# Side-chain swaps in a minibinder against an HPr-family phosphocarrier

Exposed leucine and methionine side chains offer a binder an oily surface to cover, but covering it can also strip water from the polar groups nearby. This was the problem posed by the target, an HPr-family phosphocarrier from Cardiobacteriaceae, where such a patch lies among serine, lysine, glutamine and backbone amides. All structures and binding outcomes described here were computed, and none was measured in an assay.

Target sequence: MQEKNLTLNNPSGLHARPAKDFVQLAKGFEANVTIVKDGNEYNGKSLMKLLQAGLSKGDQLVLKTDGADEADALEKLADYITNLAE

Starting binder, 69 residues: SEEAEAEFVKAFAEMVEALKNGDDAKAQKVVDGTKNKEVKDFLQLFYDKTMRGKALDPEAGRARIRWLD

Backbone model:
């Protein structure tokens, strides 16, 4: 299992379009993907659960990946969040 | 569950497309036709927020639709 602390800096946070793109990217990995916000865990492969999390600008989260490809998953998914422009 | 997730993904895409086209009645029909209670309630929340934005002013309505898209 690997994890990384991230802060959402983009204006709209993980809104519907980037949440959908994140889930599609996450589903490409065998590893389990979990987002932790304020002690609550959200399935990173579920669009409904991610939108329920309400991930907004300034939110701090922990991205966790656990599985055979956990290192590649963490790198790619963290880069996606870090590089959000809008 | 996977069944609820699949229902949400399909219904959400349909609702958002209808809202982008200005077809609010069709968007509400998508919500009304959703079977899973949790999914329906969550979709209704998004629909209601969009309608509140539009009632306040056109810019708030457009901003809400952009957020959903």
């Amino acid at each position: 299992m690997q994890e990384k602390n991230l802060t959402l800096n983009n204006p709209s946070g993980l809104h519907a379009r980037p949440a959908k793109d994140f889930v599609q990217l996450a589903k490409g990995f065998e590893a389990n993907v979990t987002i932790v916000k304020d002690g609550n865990e959200y399935n990173g492969k579920s669009l409904m659960k991610l939108l329920q999390a309400g991930l907004s600008k300034g939110d701090q989260l922990v991205l966790k990946t656990d599985g055979a490809d956990e290192a590649d998953a963490l790198e790619k998914l963290a880069d996606y969040i870090t590089n959000l422009a809008e | 569950s996977e069944e609820a997730e699949a229902e949400f993904v399909k219904a959400f895409a349909e609702m958002v497309e209808a809202l982008k086209n200005g077809d609010d009645a069709k968007a509400q029909k998508v919500v009304d036709g959703t079977k899973n209670k949790e999914v329906k309630d969550f979709l209704q929340l998004f629909y209601d927020k969009t309608m509140r934005g539009k009632a306040l002013d056109p810019e708030a309505g457009r901003a809400r639709i952009r957020w959903l898209d």

In the starting model, the binder's first helix presented E5, F8, V9 and F12 to target A16, S46, L47, M48 and L51. Its third helix set E38, V39, F42 and F46 against target M48, K49, L51 and Q52, while W67 in its fourth helix met target H15 and A16. A script chose the swaps, and each candidate was built on and compared with the template, meaning the best design up to that point.

Candidate 1. The swap Y47F removed a hydroxyl from a third-helix binder residue that had no lasting contact with the target. Its predicted effect on binding, judged against the template, was neutral, and it was not kept. The phenylalanine also stayed clear of the target, which probably explains the indifference, although binder F46 lost its contact with target L51.

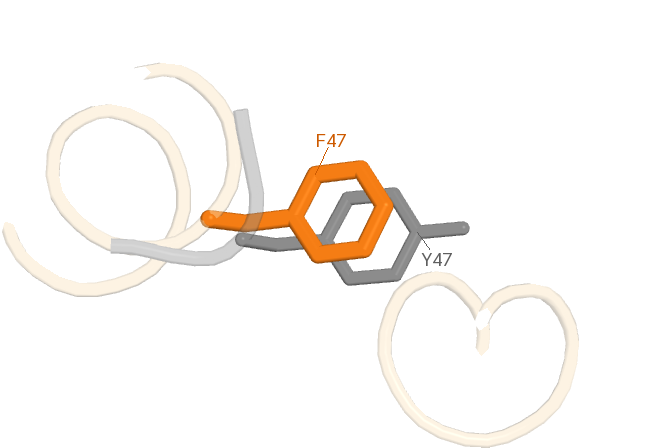
Binder swap Y47F, with the old side chain gray and the new one orange; target residues, blue in close-ups, are too distant to appear here. Each close-up shows one of several predicted models, with close polar atoms joined by dashes; the discussion ignores those that don't recur across predictions.

Candidate 2. F8L replaced the first-helix ring that rested against target L47, M48 and L51. Predicted binding went sharply down, and the template stood. The variant could not be placed reliably on the target, so its contacts are unknown. Leucine is also hydrophobic, but it may have lacked the breadth to cover this patch.

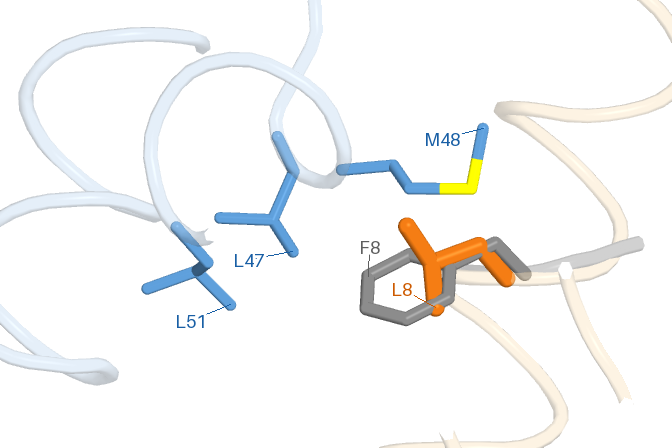
F8L laid onto the template's pose, with target L47, M48 and L51.

Candidate 3. E5L changed the binder glutamate that lay against target S46 and hydrogen-bonded both to that serine and to the backbone of target L47. Computed affinity decreased greatly relative to the template, and the swap was dropped. No trustworthy pose emerged. A leucine side chain cannot accept hydrogen bonds, so it plausibly left those polar groups without a partner.

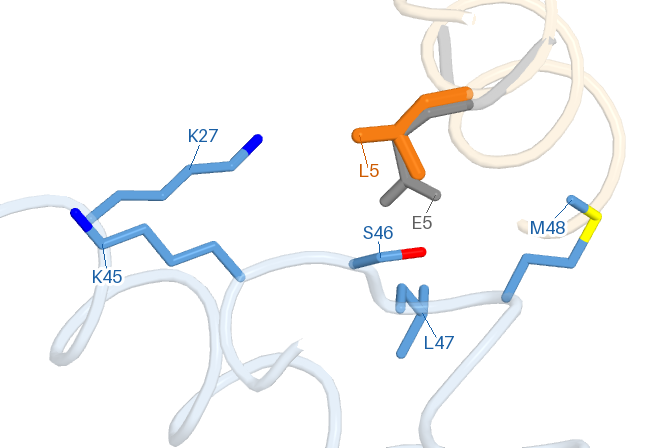
E5L superimposed on the template's pose, near target K45, S46, L47 and M48.

Candidate 4. E5Y put a phenol in place of the same carboxylate, beside target S46 and L47. This binder was predicted to engage the target less tightly than the template did, and was set aside. Its placement was uncertain. Tyrosine can hydrogen-bond, but a neutral hydroxyl on a bulky ring was probably a poor substitute for a charged acceptor.

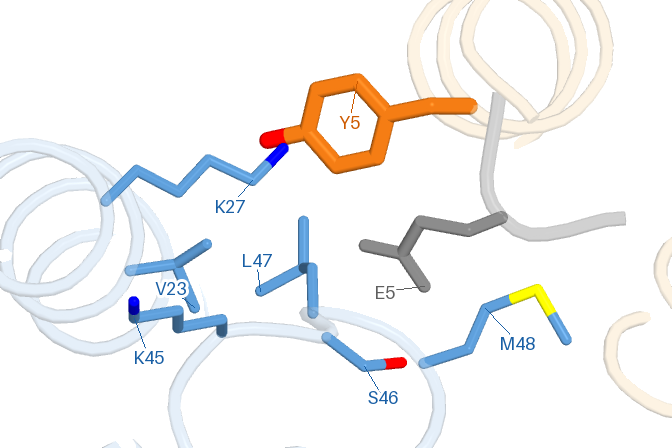
E5Y with target V23, K27, K45, S46, L47 and M48.

Candidate 5. E5D shortened the binder's link to target S46 and the L47 backbone by one methylene. The calculation showed essentially no effect on binding, so glutamate remained. Aspartate still touched and hydrogen-bonded to target S46 but missed the backbone; binder F12 also parted from target A16, and binder F46 from target L51. A carboxylate at the serine thus seemed to matter more than its exact reach.

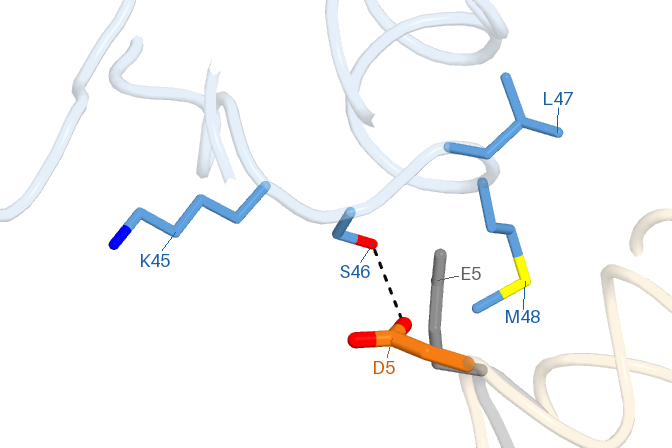
E5D with target K45, S46, L47 and M48.

Candidate 6. E5H and F42Y together altered the binder's partner for target S46 and L47 and a third-helix ring that covered target M48, L51 and Q52. The predicted effect was a large reduction in binding, and neither swap was kept. No dependable pose was obtained. Loss of the carboxylate may have been enough, but the pair's contributions could not be separated.

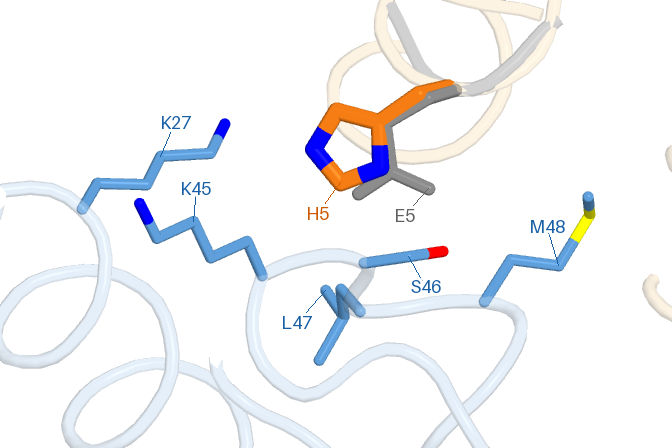
E5H laid onto the template's pose, near target K45, S46, L47 and M48.

Candidate 7. F46L trimmed a third-helix binder residue that leaned on target L51. Modelled binding went up, and this candidate became the template. The new leucine made no persistent target contact, while binder E5 gained a hydrogen bond to the backbone of target M48. Removing the ring may have let the binder settle differently, to the benefit of a contact on another helix.

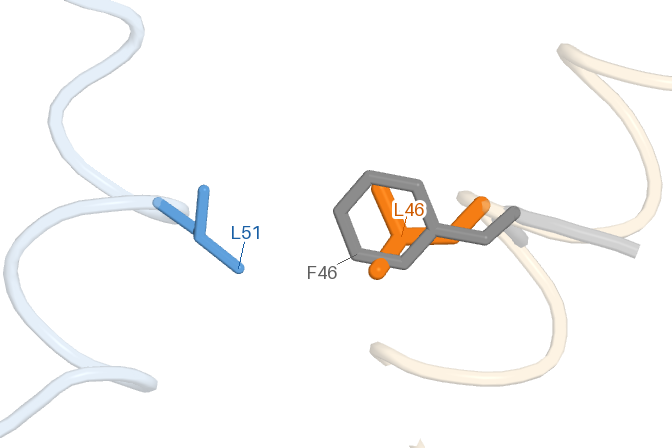
F46L beside target L51.

Candidate 8. F12N introduced a small amide where the binder's first helix had set a ring against target A16 and L51. Predicted affinity decreased steeply, and the template was retained. Asparagine found no steady partner. Binder E5 left target S46 and the M48 backbone and formed a salt bridge with target K27, while binder W67 picked up contact with target H15. These shifts suggested that the ring helped position the whole binder.

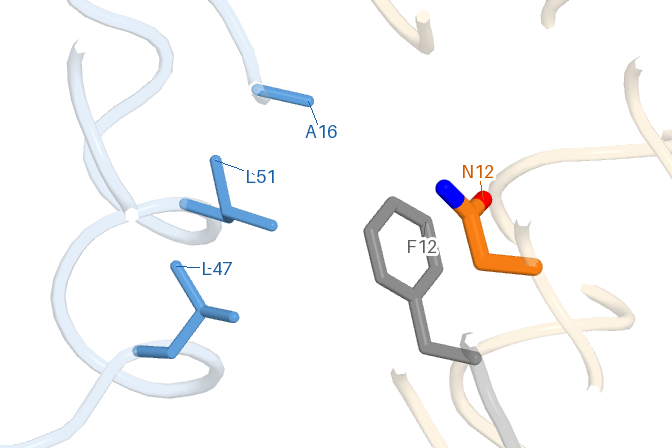
F12N with target A16, L47 and L51.

Candidate 9. Y47F was tried on the template carrying F46L, where the binder's tyrosine still had no regular target partner. The variant was expected to engage the target about as tightly as the template did, and was not adopted. Phenylalanine made no lasting contact either, so the hydroxyl appeared to contribute little in both backgrounds.

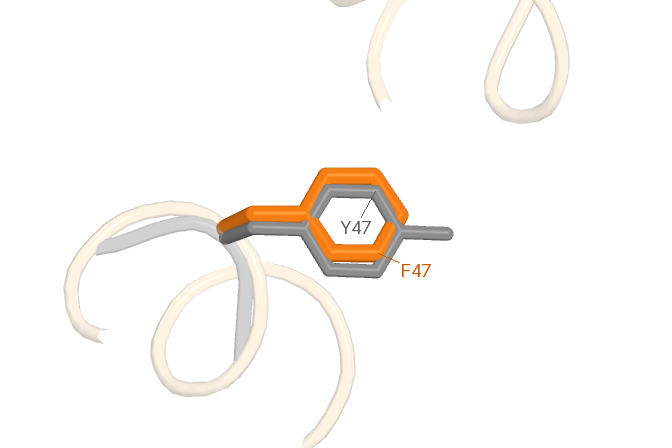
Y47F, with no target residue near enough to be drawn.

Candidate 10. E5R reversed the charge of the binder residue that now hydrogen-bonded to target S46 and the backbones of L47 and M48. The swap was computed to be strongly unfavorable and was discarded. The model gave no reliable arrangement. Backbone NH groups at the start of a helix, where target L47 and M48 sit, generally favor an anionic acceptor, and a cationic donor was probably mismatched there.

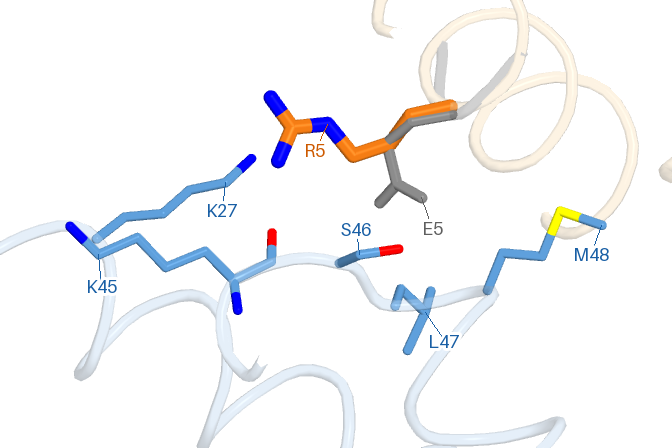
E5R overlaid on the template's pose, with target K27, K45, S46, L47 and M48.

Candidate 11. W67Q and D69L changed the binder's C-terminal end, where the old residues made backbone-to-backbone hydrogen bonds with target A16 and R17, respectively. Their joint effect on predicted binding was neutral, leaving the template unchanged. Binder Q67 only grazed target S12, H15, A16 and R17, and binder L69 brushed the last two. This edge of the interface seemed tolerant, although neither swap was tested alone.

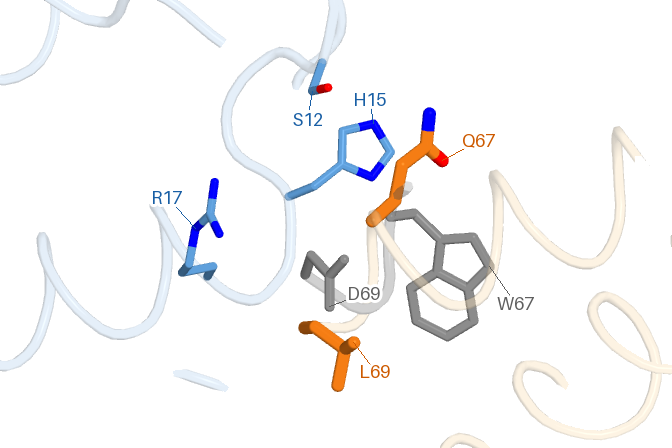
W67Q and D69L with target S12, H15 and R17.

Candidate 12. F12M replaced the binder ring lying on target A16 and L51, and W67N changed the residue whose backbone bonded to target A16. Computed binding fell far below that of the template, which stayed in place. No credible pose was found. Given candidates 8 and 11, loss of binder F12 was the likelier cause, but the asparagine could also have contributed.

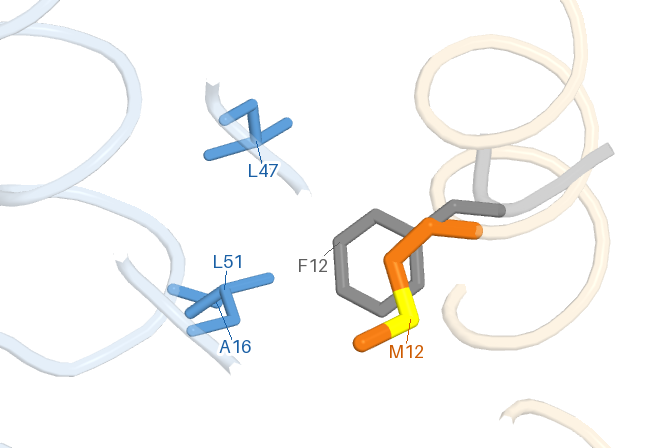
F12M placed on the template's pose, with target A16, L47 and L51.

Candidate 13. L68I moved the branch point of a fourth-helix binder side chain that only skimmed target A16. Predicted affinity was maintained, and the swap was not carried forward. Isoleucine formed a main-chain hydrogen bond with the backbone of target R17. An added bond at this edge may have been worth little more than the bonds to water that it replaced.

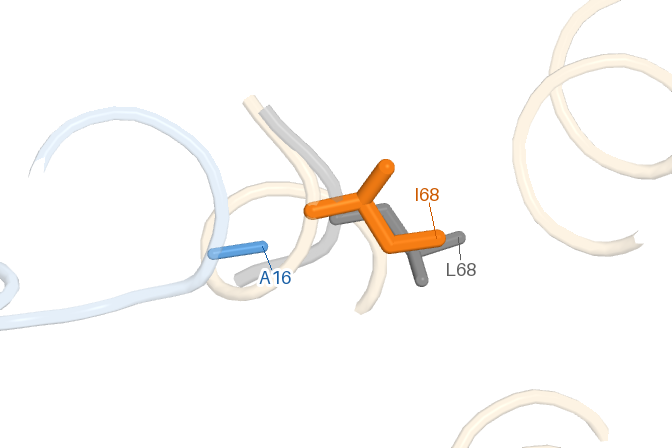
L68I beside target A16.

Candidate 14. V16T in the binder's first helix and D57S in a binder loop altered residues with no sustained target contact. The binder bearing both was predicted to engage the target more tightly than the template did, and took its place. Neither new residue made a steady contact, but binder W67 gained packing against target H15 and L51. The effect was presumably indirect; the contacts did not reveal how it arose or which swap was responsible.

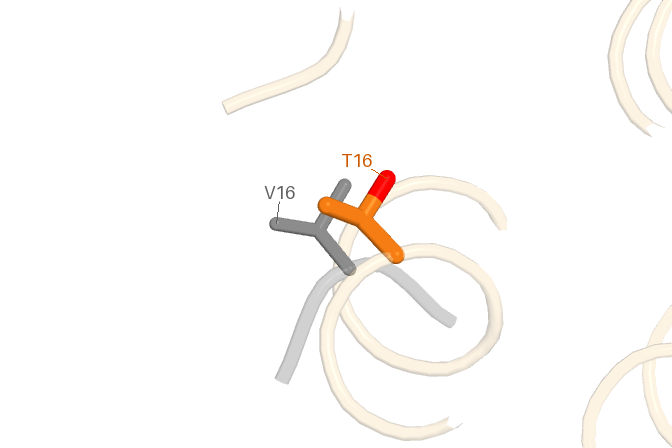
V16T, with no target residue close enough to show.

Candidate 15. F42I exchanged the binder ring spanning target M48, L51 and Q52 for a beta-branched aliphatic group. The swap was favorable in the prediction and entered the template. Isoleucine kept target M48 and Q52, binder L46 now reached target L51, and binder W67 added target G54, although binder E5 lost its bond to the target M48 backbone. The isoleucine's particular shape may have allowed its neighbors to close in.

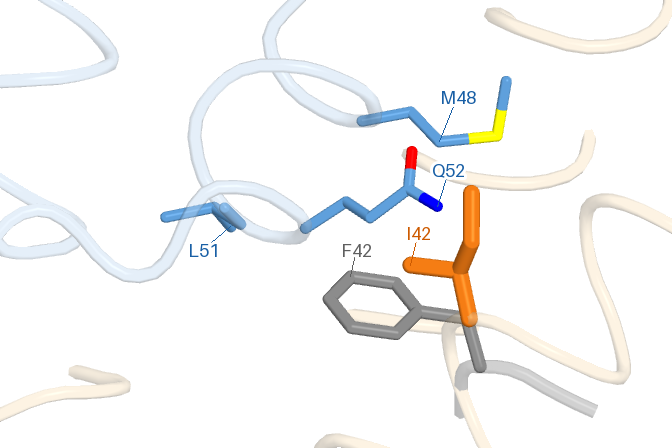
F42I with target M48, L51 and Q52.

Candidate 16. I42Y put a hydroxyl-bearing ring where the binder's isoleucine met target M48 and Q52. Predicted binding went down, so isoleucine stayed. Tyrosine touched target M48, L51 and Q52 and hydrogen-bonded to the backbones of the latter two; binder F12 also reached target K20, and binder E38 target M48. However, binder L46 lost target L51, and binder W67 lost target G54 and a bond to the target S12 backbone. The ring apparently made its contacts at its neighbors' expense.

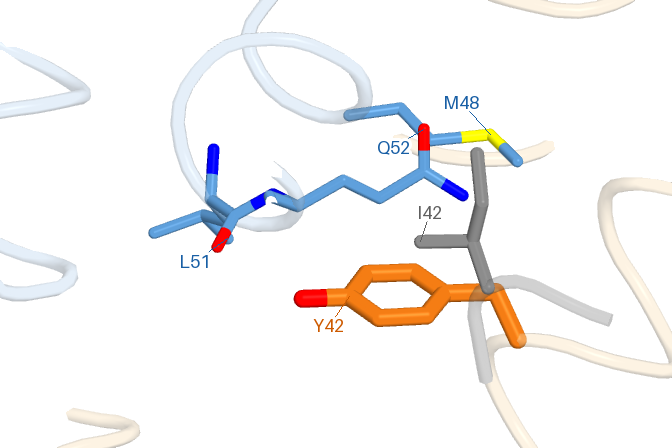
I42Y with target M48, L51 and Q52.

Candidate 17. I42L substituted an isomer for the same binder residue, which sat against target M48 and Q52. Modelled affinity decreased greatly with the template as reference, and the swap was rejected. Leucine lay on target M48 and L51, and binder E38 gained a hydrogen bond to target Q52. Binder V39, L46 and W67 lost their respective contacts with target M48, L51 and the S12 backbone. With volume unchanged, the position of the branch was the likely cause.

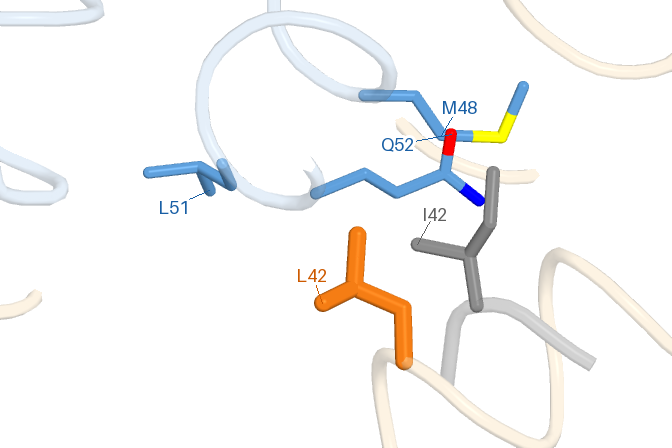
I42L with target M48, L51 and Q52.

Candidate 18. F8H placed a smaller, polar ring where the binder covered target L47, M48 and L51. This variant was predicted to hold the target far less tightly than the template did, and was not kept. Histidine retained only target M48. Binder E5 lost target S46 and binder V39 lost target M48, despite new contacts from binder L43 to target M48 and binder W67 to the target L55 backbone. Together with F8L, this suggested a need for both breadth and hydrophobicity.

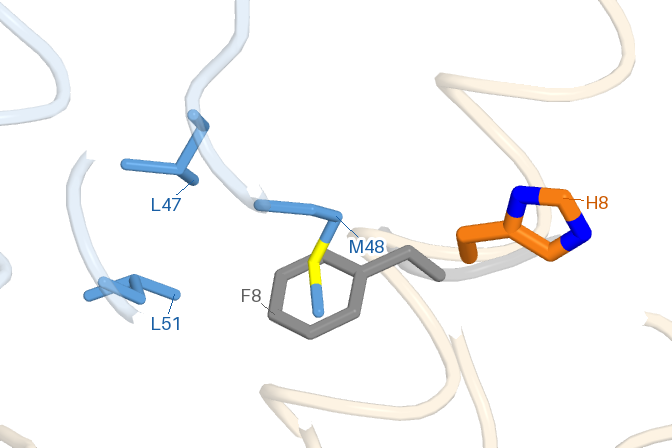
F8H with target L47, M48 and L51.

Candidate 19. E5Y was applied to the current template, whose glutamate hydrogen-bonded to target S46 and the L47 backbone. The swap was computed to be highly unfavorable, and glutamate was retained. Tyrosine rested on both target residues and preserved the backbone bond, but the hydrogen bond to the serine disappeared, as did the contact of binder V39 with target M48. Aspartate had kept the serine bond instead and been tolerated, which pointed to the carboxylate–serine pairing as the more valuable one.

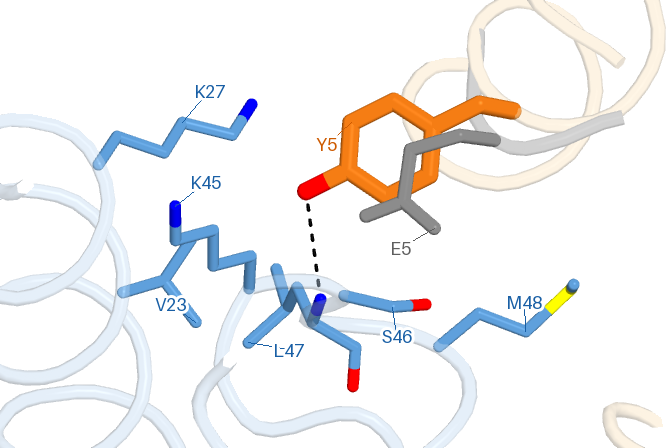
E5Y among target V23, K27, K45, S46, L47 and M48.

The best design overall was candidate 15, which carried V16T, F42I, F46L and D57S. It was predicted to bind far better than the starting design, and its interface was modelled with confidence.

Final binder sequence: SEEAEAEFVKAFAEMTEALKNGDDAKAQKVVDGTKNKEVKDILQLLYDKTMRGKALSPEAGRARIRWLD

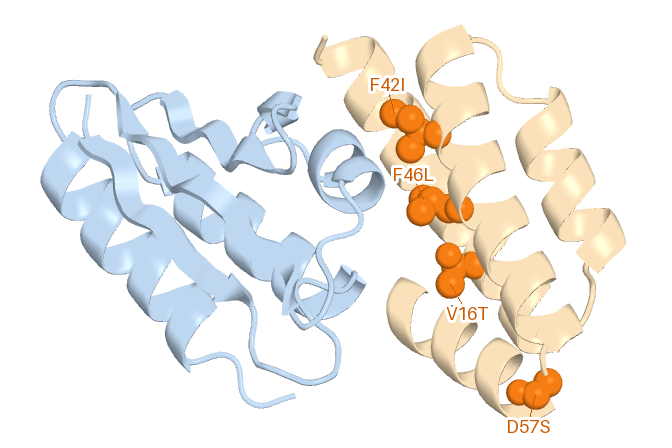
The whole final complex, with the target pale blue, the binder pale orange and the side chains that differ from the start shown as orange spheres.

For this target, the predictions favored a closely fitted hydrophobic cover with an acidic anchor beside it. Binder position 5 called for a carboxylate, either glutamate or aspartate, to meet target S46; hydrophobic, aromatic and positively charged replacements were all disfavored. Phenylalanine was preferred at binder position 8, over target L47, M48 and L51, and at position 12, over target A16 and L51. Smaller or more polar residues there came with large predicted losses.

On the binder's third helix, the predictions favored isoleucine at position 42 over phenylalanine, tyrosine and even leucine, and leucine over phenylalanine at position 46. The final model also placed binder V39 on target M48 and paired binder E38 with target K49 in a salt bridge, though neither position was varied. Binder W67 lay along target S12, H15, A16, L51 and G54, but the need for tryptophan there remained unproven. The swaps to avoid, by these calculations, were those that removed the acid, gave up either first-helix interface ring, or disturbed the fit around binder I42, even when they brought new contacts of their own.